Mutating a minibinder against a bacterial DUF5655 domain-containing protein

The target is a bacterial DUF5655 domain-containing protein: MSGNGGATAEIESFIAEWAGDTEPMRQWFERFYLQLKELADVELQFAARPGVSYSMRPKHARQKDRDLFAIVDVIDDDPAARWLSVCFYEDMITDPDERGELIPGGLAGSDGYCFDMFEDDEKLAHYLMARIAEAAVSASR

The starting design is a 67-residue minibinder: SSEEALEKLINYSKSFPYIKDLIKEKYEKFGEQLDEFIQNIVKAIEEEIPDASYFLHLVKKFLERMN

The predicted pose of the binder on its target:
């Protein structure tokens, strides 16, 4: 619980309290968190829905029409086997390796592109870090 | 209620026939095991800025992993 309203405290508390044997997903979620935390002019929001998802949502200060540039979710339908879903607006990223799934209208009426990480996949994780950086650049314009 | 939540989820999924059919199929197989998840998803859909499509994507992925 944030005493000062900062989502970073809530996210860090969630990471610290992450139960179960899903350590690779915790580690990659933390890597994405640290990446986002270090970006200039980015504010993080966090929506905790136990049994469904824990959602980390970055917004760049220059965004005027959208409230986020990515959705980085821990899927918590089975807390002992959590997985990660990372989504972007389709027009904010490229997907050169064709790893994503198009979700028509899935981000507040705009087309979303979602990537699912069910297992420890270092190549996919770094690919997603590149997509996060790409989306942040798009959001800054 | 569980019945009400299921009816809502089916209604929210009506524009996504594959997801709707998957919900019905898995509920027939697993029944009450899905009640809490369905209630939580419906609550999320009704409270969140992301529209139903995102949460239906999560429902799809969850149900596809159930065997």
């Amino acid at each position: 619980m944030s005493g000062n309203g900062g989502a970073t405290a809530e996210i860090e508390s969630f990471i610290a309290e992450w139960a179960g044997d899903t350590e690779p997903m915790r580690q990659w979620f933390e890597r994405f968190y640290l990446q986002l935390k270090e970006l200039a002019d980015v504010e993080l929001q966090f929506a905790a829905r136990p049994g469904v998802s824990y959602s980390m949502r970055p917004k760049h200060a220059r965004q005027k029409d959208r409230d986020l540039f990515a959705i980085v979710d821990v899927i918590d339908d089975d807390p002992a086997a959590r997985w990660l879903s990372v989504c972007f607006y389709e027009d904010m990223i490229t997907d050169p390796d064709e790893r994503g799934e198009l979700i028509p209208g899935g981000l507040a009426g705009s087309d979303g592109y979602c990537f699912d990480m069910f297992e420890d996949d270092e190549k996919l994780a770094h690919y997603l870090m590149a997509r996060i950086a790409e989306a942040a650049v798009s959001a800054s314009r | 209620s569980s019945e009400e939540a299921l009816e809502k989820l089916i209604n929210y999924s009506k524009s996504f026939p594959y997801i709707k059919d998957l919900i019905k199929e898995k509920y027939e197989k697993f029944g009450e095991q899905l009640d809490e998840f369905i209630q939580n998803i419906v609550k999320a859909i009704e409270e969140e800025i992301p529209d139903a499509s995102y949460f239906l994507h999560l429902v799809k992925k969850f149900l596809e992993r159930m065997n």

All structures and binding outcomes here are computed predictions, and none has been checked by experiment.

1. The first mutant is E48D/R65V. In the starting binder, loop residue Glu48 forms salt bridges with the target's Arg49 and Arg57, while Arg65 on helix 4 rests against target Phe118. The mutant ranks lower, so the start remains the current lead. No reliable structure emerges, but a shorter acid may struggle to reach the arginines, and valine may fall short of the ring.

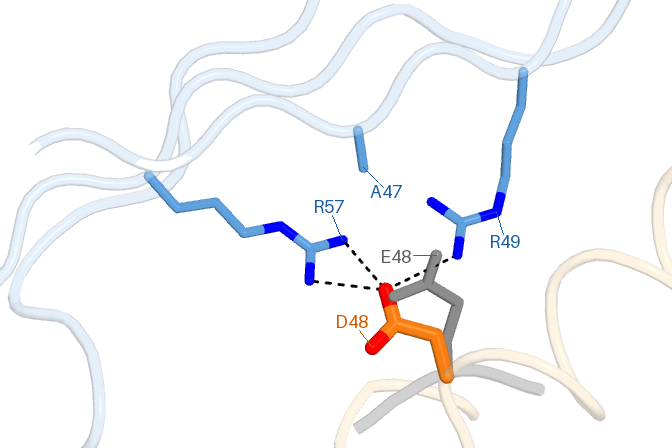
E48D near target Arg49 and Arg57, with the old side chain gray, the new one orange and target residues blue. Only one of the repeated predictions is pictured each time, with dashes for its possible hydrogen bonds; the description keeps to bonds found in a majority of the models.

2. A44D/H57W changes Ala44 on helix 3, which touches target Arg49, and His57 on helix 4, which lies against target Ile103. The pair is predicted to impair binding. Its placement is uncertain, so crowding by the larger side chains is only a possible explanation.

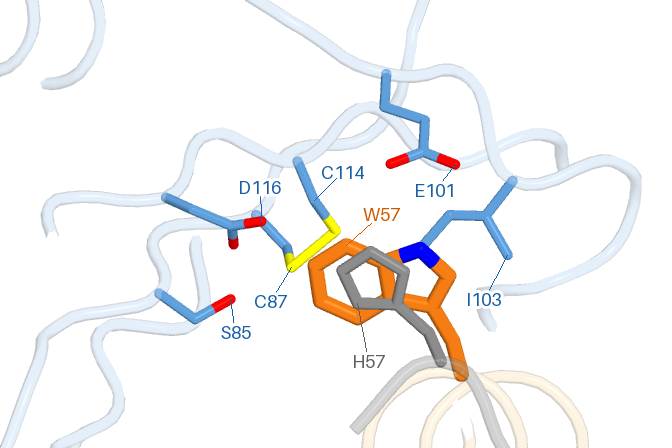
H57W among target Glu101, Ile103, Cys114 and Asp116.

3. In E47Q/S53P, helix 3 gives up Glu47, a salt-bridge partner of target Arg49, and helix 4 gives up Ser53, which meets target Gly106. Predicted affinity rises sharply, and this becomes the current lead. Gln47 only grazes the arginine, while Pro53 sits against target Gly105. Binder Pro50 gains a backbone hydrogen bond to target Gly109, Asp51 a salt bridge to target Arg57, and Tyr54 a hydrogen bond to target Ser85, although helix 3 loses some packing. Proline may steady the start of helix 4 beside this glycine-rich loop, but neither mutation is tested alone.

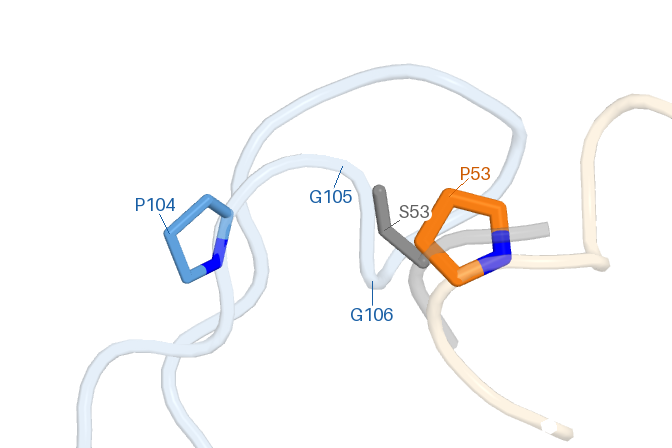
S53P beside target Pro104, Gly105 and Gly106.

4. N40M/P53L replaces that proline, next to target Gly105, along with Asn40 on helix 3, which skims target Pro50, Gly51 and Val52. This mutant is expected to be a much weaker binder. The model cannot settle on a complex; leucine may fit the loop less well than the compact proline ring.

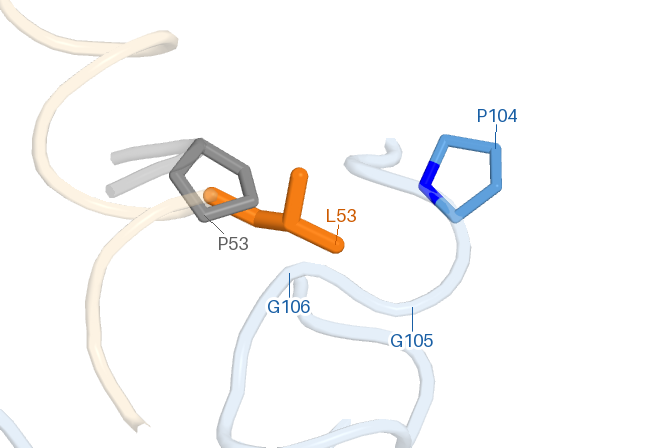
P53L with the target's Pro104, Gly105 and Gly106.

5. P53A/L58I alters the same contact with target Gly105, plus Leu58 on helix 4, which nestles against target Ile75 and Trp83. It ranks far lower. Ala53 hardly reaches the loop, Ile58 keeps only the Ile75 contact, and binder Tyr54 loses its bond to target Ser85. Looser packing may outweigh gains elsewhere, including a hydrogen bond from binder His57 to target Asp116.

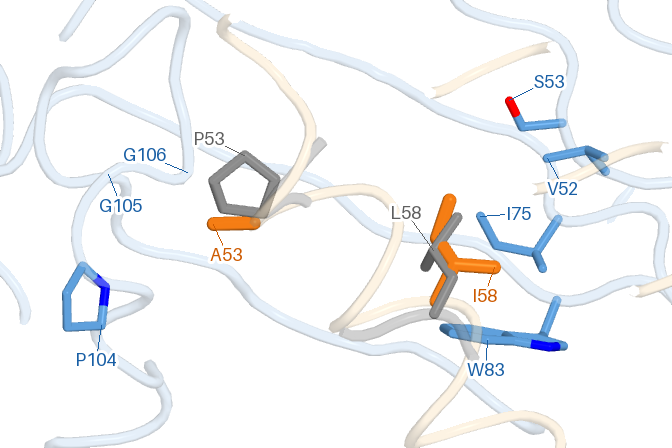
P53A and L58I with target Ile75, Trp83 and Gly105.

6. Next is E48V/P53N. In the current lead, Glu48 only brushes target Arg49, and Pro53 leans on target Gly105. Predicted affinity is essentially unchanged, and neither mutation is kept. Val48 stays marginal, while Asn53 hydrogen-bonds to the backbone of target Pro104. That bond, with new contacts such as one from binder Gln47 to target Arg49, may make up for the proline.

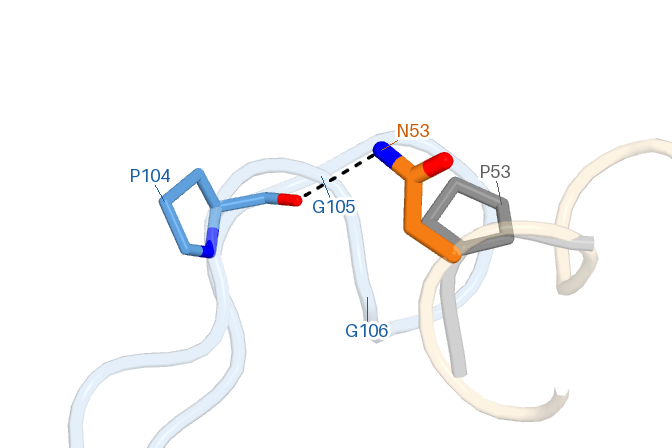
P53N alongside target Pro104, Gly105 and Gly106.

7. Y54N/K61Q changes two helix 4 residues. Tyr54 hydrogen-bonds to target Asp73 and Ser85 and touches Ile71 and Gly106; Lys61 lies along target Trp83 and pairs with Glu101 and Asp116. The mutations are predicted to destabilize the complex severely. There is no trustworthy structure, but losing both an aromatic ring and a positive charge plausibly removes much of the grip on the target's strands.

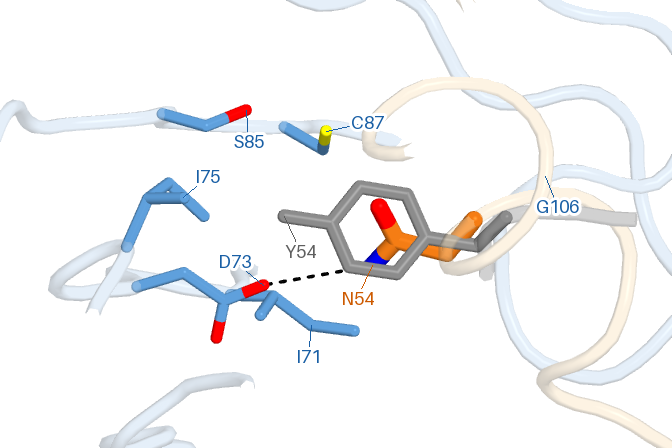
Y54N amid target Ile71, Asp73, Ser85 and Gly106.

8. L58W/K61N swaps the leucine against target Ile75 and Trp83 and the lysine that bridges target Glu101 and Asp116. Predicted affinity falls steeply, and the binder's position becomes unclear. Asparagine cannot form those salt bridges, and tryptophan may be too large for the leucine's space.

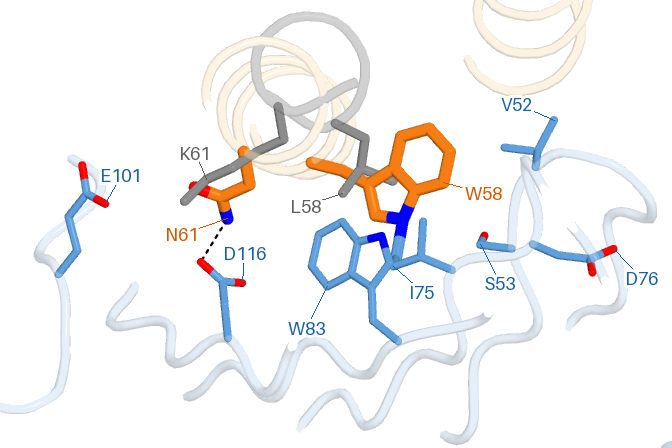
L58W and K61N with target Ile75, Trp83, Glu101 and Asp116.

9. P53I/L58V puts beta-branched residues at Pro53, beside target Gly105, and Leu58, beside target Ile75 and Trp83. The result ranks far below the current lead. Ile53 touches target Gly105 and Gly106, but Val58 misses Trp83, and the hydrogen bonds from binder Pro50 to target Gly109 and from binder Tyr54 to target Ser85 disappear. The new shapes may shift how helix 4 sits.

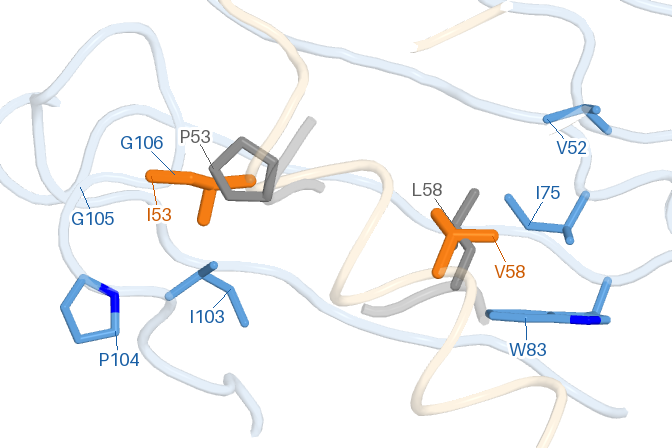
P53I and L58V near target Ile75, Trp83, Gly105 and Gly106.

10. H57Y/L58Y places tyrosines where His57 meets target Ile103 and Leu58 meets target Ile75 and Trp83. It is predicted to impair binding greatly. Both rings find extra packing, with Tyr57 hydrogen-bonding to target Asp116 and Tyr58 to target Asp73. However, binder Tyr54 lets go of target Ser85 and Gly106, and binder Pro50 loses its bond to target Gly109. Making room for the rings seems to cost more than their contacts return.

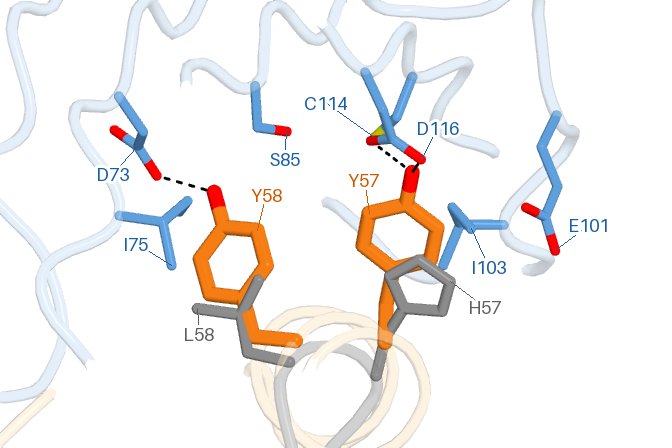
H57Y and L58Y among target Asp73, Ile75, Ile103 and Asp116.

11. With L58E/R65M, the binder exchanges its leucine at target Ile75 and Trp83 and its arginine at target Phe118. A far weaker binder is expected. No dependable arrangement is found, though pressing a charged glutamate against hydrophobic side chains would probably be costly.

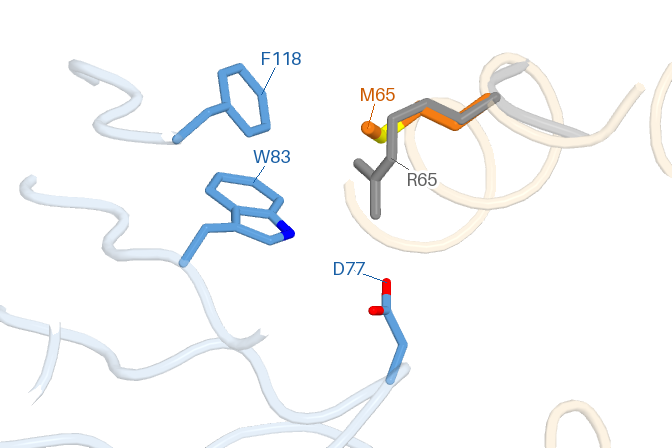
R65M, laid onto the current lead's pose, near target Asp77, Trp83 and Phe118.

12. H57Y/L58W returns to the histidine on target Ile103 and the leucine on target Ile75 and Trp83. Predicted affinity falls a long way. Tyr57 hydrogen-bonds to target Glu101, and Trp58 contacts target Val52, Ser53 and Ile75 but not Trp83. The binder's loop also rearranges its contacts: Pro50 loses its bond to target Gly109, and Glu48 replaces Asp51 as the partner of target Arg57. Added bulk may again disturb the fit nearby.

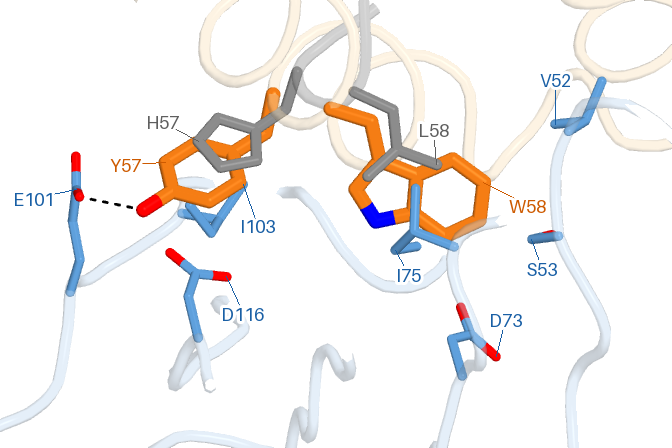
H57Y and L58W with target Val52, Ile75, Glu101 and Ile103.

13. Y54S/F62G replaces Tyr54, bonded to target Asp73 and Ser85, and Phe62, which rests on target Asp77 further along helix 4. The mutant ranks much lower, with no well-defined complex. Serine probably cannot span the distance tyrosine does, and glycine both removes a side chain and tends to loosen helices.

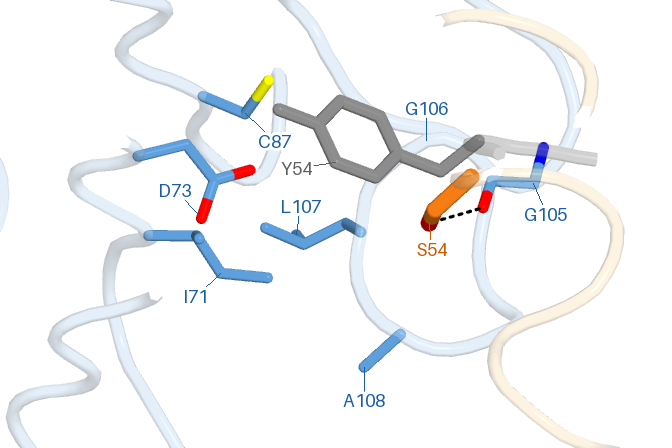
Y54S near target Ile71, Asp73, Cys87 and Gly106.

14. In H57L/L58M, the residues changed are again the histidine touching target Ile103 and the leucine touching target Ile75 and Trp83. These mutations are predicted to destabilize the complex greatly. The new contacts cannot be read with confidence, but hydrophobic character alone appears insufficient for this pair of positions.

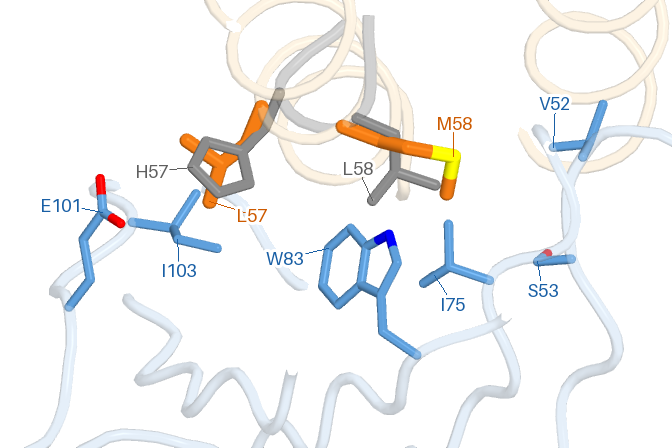
H57L and L58M beside target Ile75, Trp83, Glu101 and Ile103.

15. N40W/I41M moves to helix 3, where Asn40 makes only glancing contact and Ile41 presses on target Val52. The mutant is expected to bind far more weakly. Trp40 lies on target Arg49 and Val52, but Met41 scarcely meets the valine. Binder Phe37 also leaves target Asp77, and binder Tyr54 leaves target Gly106, suggesting a shift that spreads across the interface.

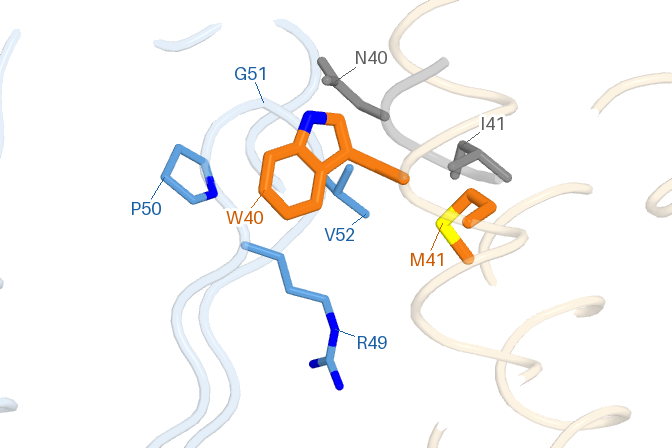
N40W and I41M by target Arg49, Pro50, Gly51 and Val52.

16. D51W/F55W changes loop residue Asp51, which pairs with target Arg57 and bonds to the Ala108 backbone, and Phe55 on helix 4, which contacts target Arg49 and Val52. It ranks about level with the current lead and is not carried forward. Trp55 keeps the same partners, while Trp51 covers a hydrophobic patch of target Leu68, Ile71, Leu107 and Ala108. That packing may roughly offset the loss of the aspartate's polar contacts and of binder Pro50's backbone bond.

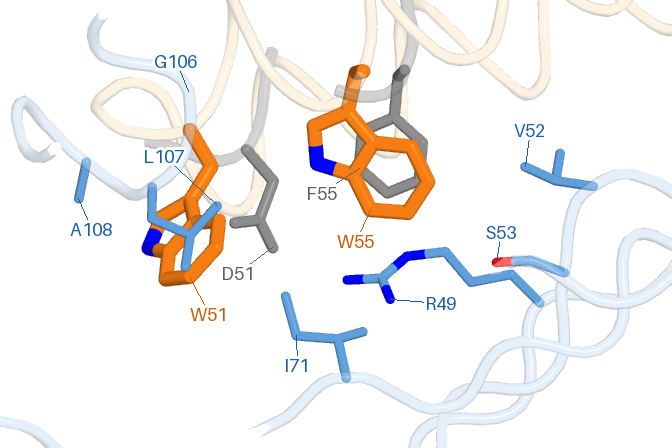
D51W and F55W with target Arg49, Val52, Ile71, Leu107 and Ala108.

17. F62K/E64K adds two lysines to helix 4, where Phe62 lies against target Asp77 and Glu64 has no lasting target contact. The pair is predicted to stabilize the complex substantially and becomes the current lead. Lys62 keeps the packing and adds a salt bridge to the aspartate, plausibly a better match for an acid than a phenyl ring. Lys64 finds no steady partner, though its charge reversal could also contribute.

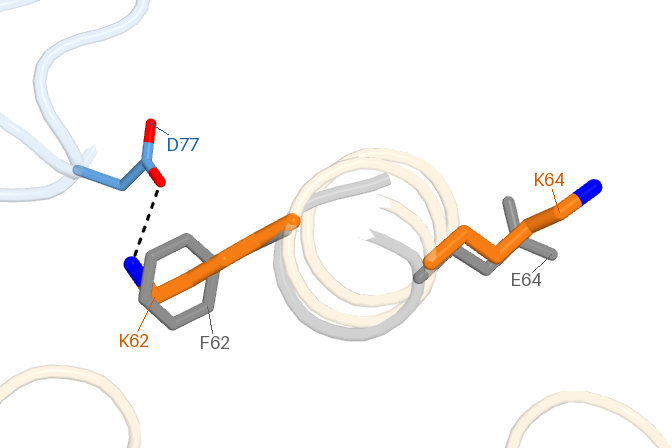
F62K and E64K with target Asp77.

18. Q47E/D51F restores glutamate where Gln47 grazes target Arg49, and replaces Asp51, the partner of target Arg57. It is predicted to improve binding and takes over as the current lead. Phe51 settles onto target Leu68, Ile71, Leu107 and Ala108, Glu47 regains its salt bridge, and binder Glu48 engages both arginines, although binder Leu58 slips off target Trp83. The combination may work by covering the hydrophobic patch while keeping the arginines paired.

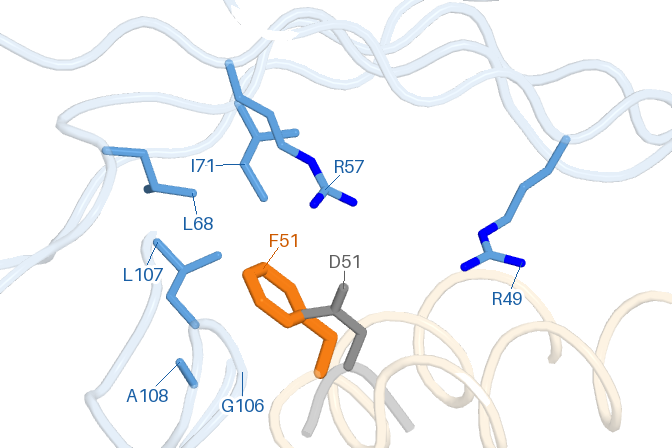
D51F among target Arg57, Leu68, Ile71, Leu107 and Ala108.

19. A44E/F51Q alters Ala44, which touches target Arg49, and the phenylalanine on that hydrophobic patch. Predicted affinity falls sharply. Glu44 forms a salt bridge to the arginine, but binder Glu47 loses its own. Gln51 bonds to the backbone of target Ala108, while binder Pro50 stops doing so. The new polar contacts seem merely to replace existing ones, leaving nothing to pay for the lost aromatic packing.

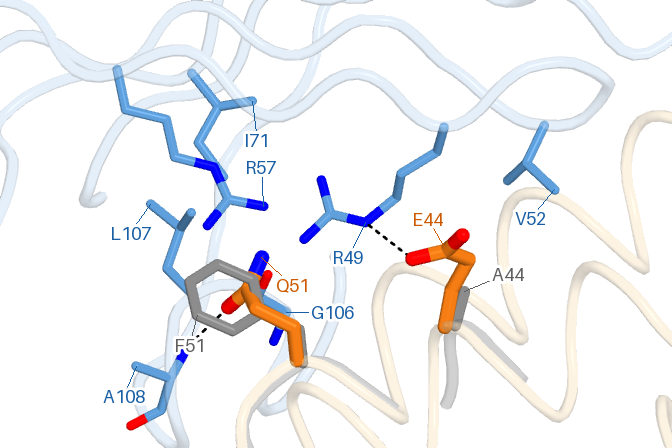
A44E and F51Q near target Arg49, Ile71, Leu107 and Ala108.

The best design overall is mutant 18, which carries D51F/S53P/F62K/E64K, ranks far higher than the start and has a confidently predicted interface: SSEEALEKLINYSKSFPYIKDLIKEKYEKFGEQLDEFIQNIVKAIEEEIPFAPYFLHLVKKKLKRMN

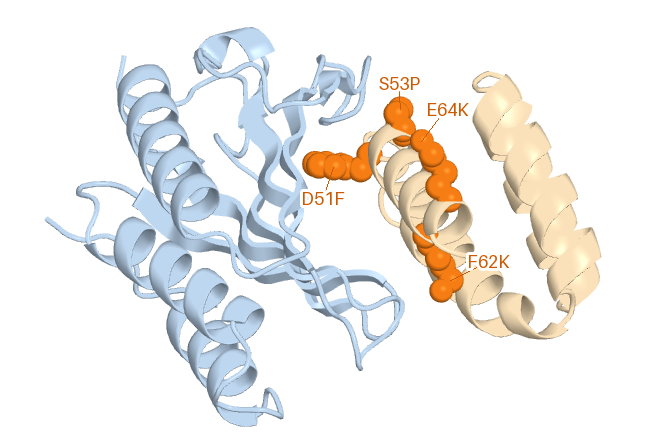
The final complex, with the target pale blue, the binder pale orange and side chains that differ from the start as orange spheres.

Because the mutations come in pairs, what this target wants at any one position is an inference. The predictions favor a binder whose helix 4 carries the core of the interface: Tyr54 bonded to target Asp73 and Ser85, His57 against target Ile103, and Leu58 against target Ile75. Around that core, they favor lysines at binder positions 60, 61 and 62 facing the target's Glu101, Asp116 and Asp77, with binder Arg65 reaching target Phe118. Beside the target's glycine-rich loop, binder position 53 suits proline, and asparagine appears tolerated.

Along the binder's helix 3 and the following loop, the favored pattern is Ile41 on target Val52, glutamates at 47 and 48 for the target's Arg49 and Arg57, and an aromatic residue at 51 over target Leu68, Ile71, Leu107 and Ala108. The predictions argue against shrinking binder Tyr54, neutralizing Lys61, placing alanine, leucine or isoleucine at 53, or replacing Leu58, even with a close relative. They also argue against bulky rings at binder positions 40, 57 and 58, where extra contacts tend to come with the loss of those made by binder Pro50 or Tyr54.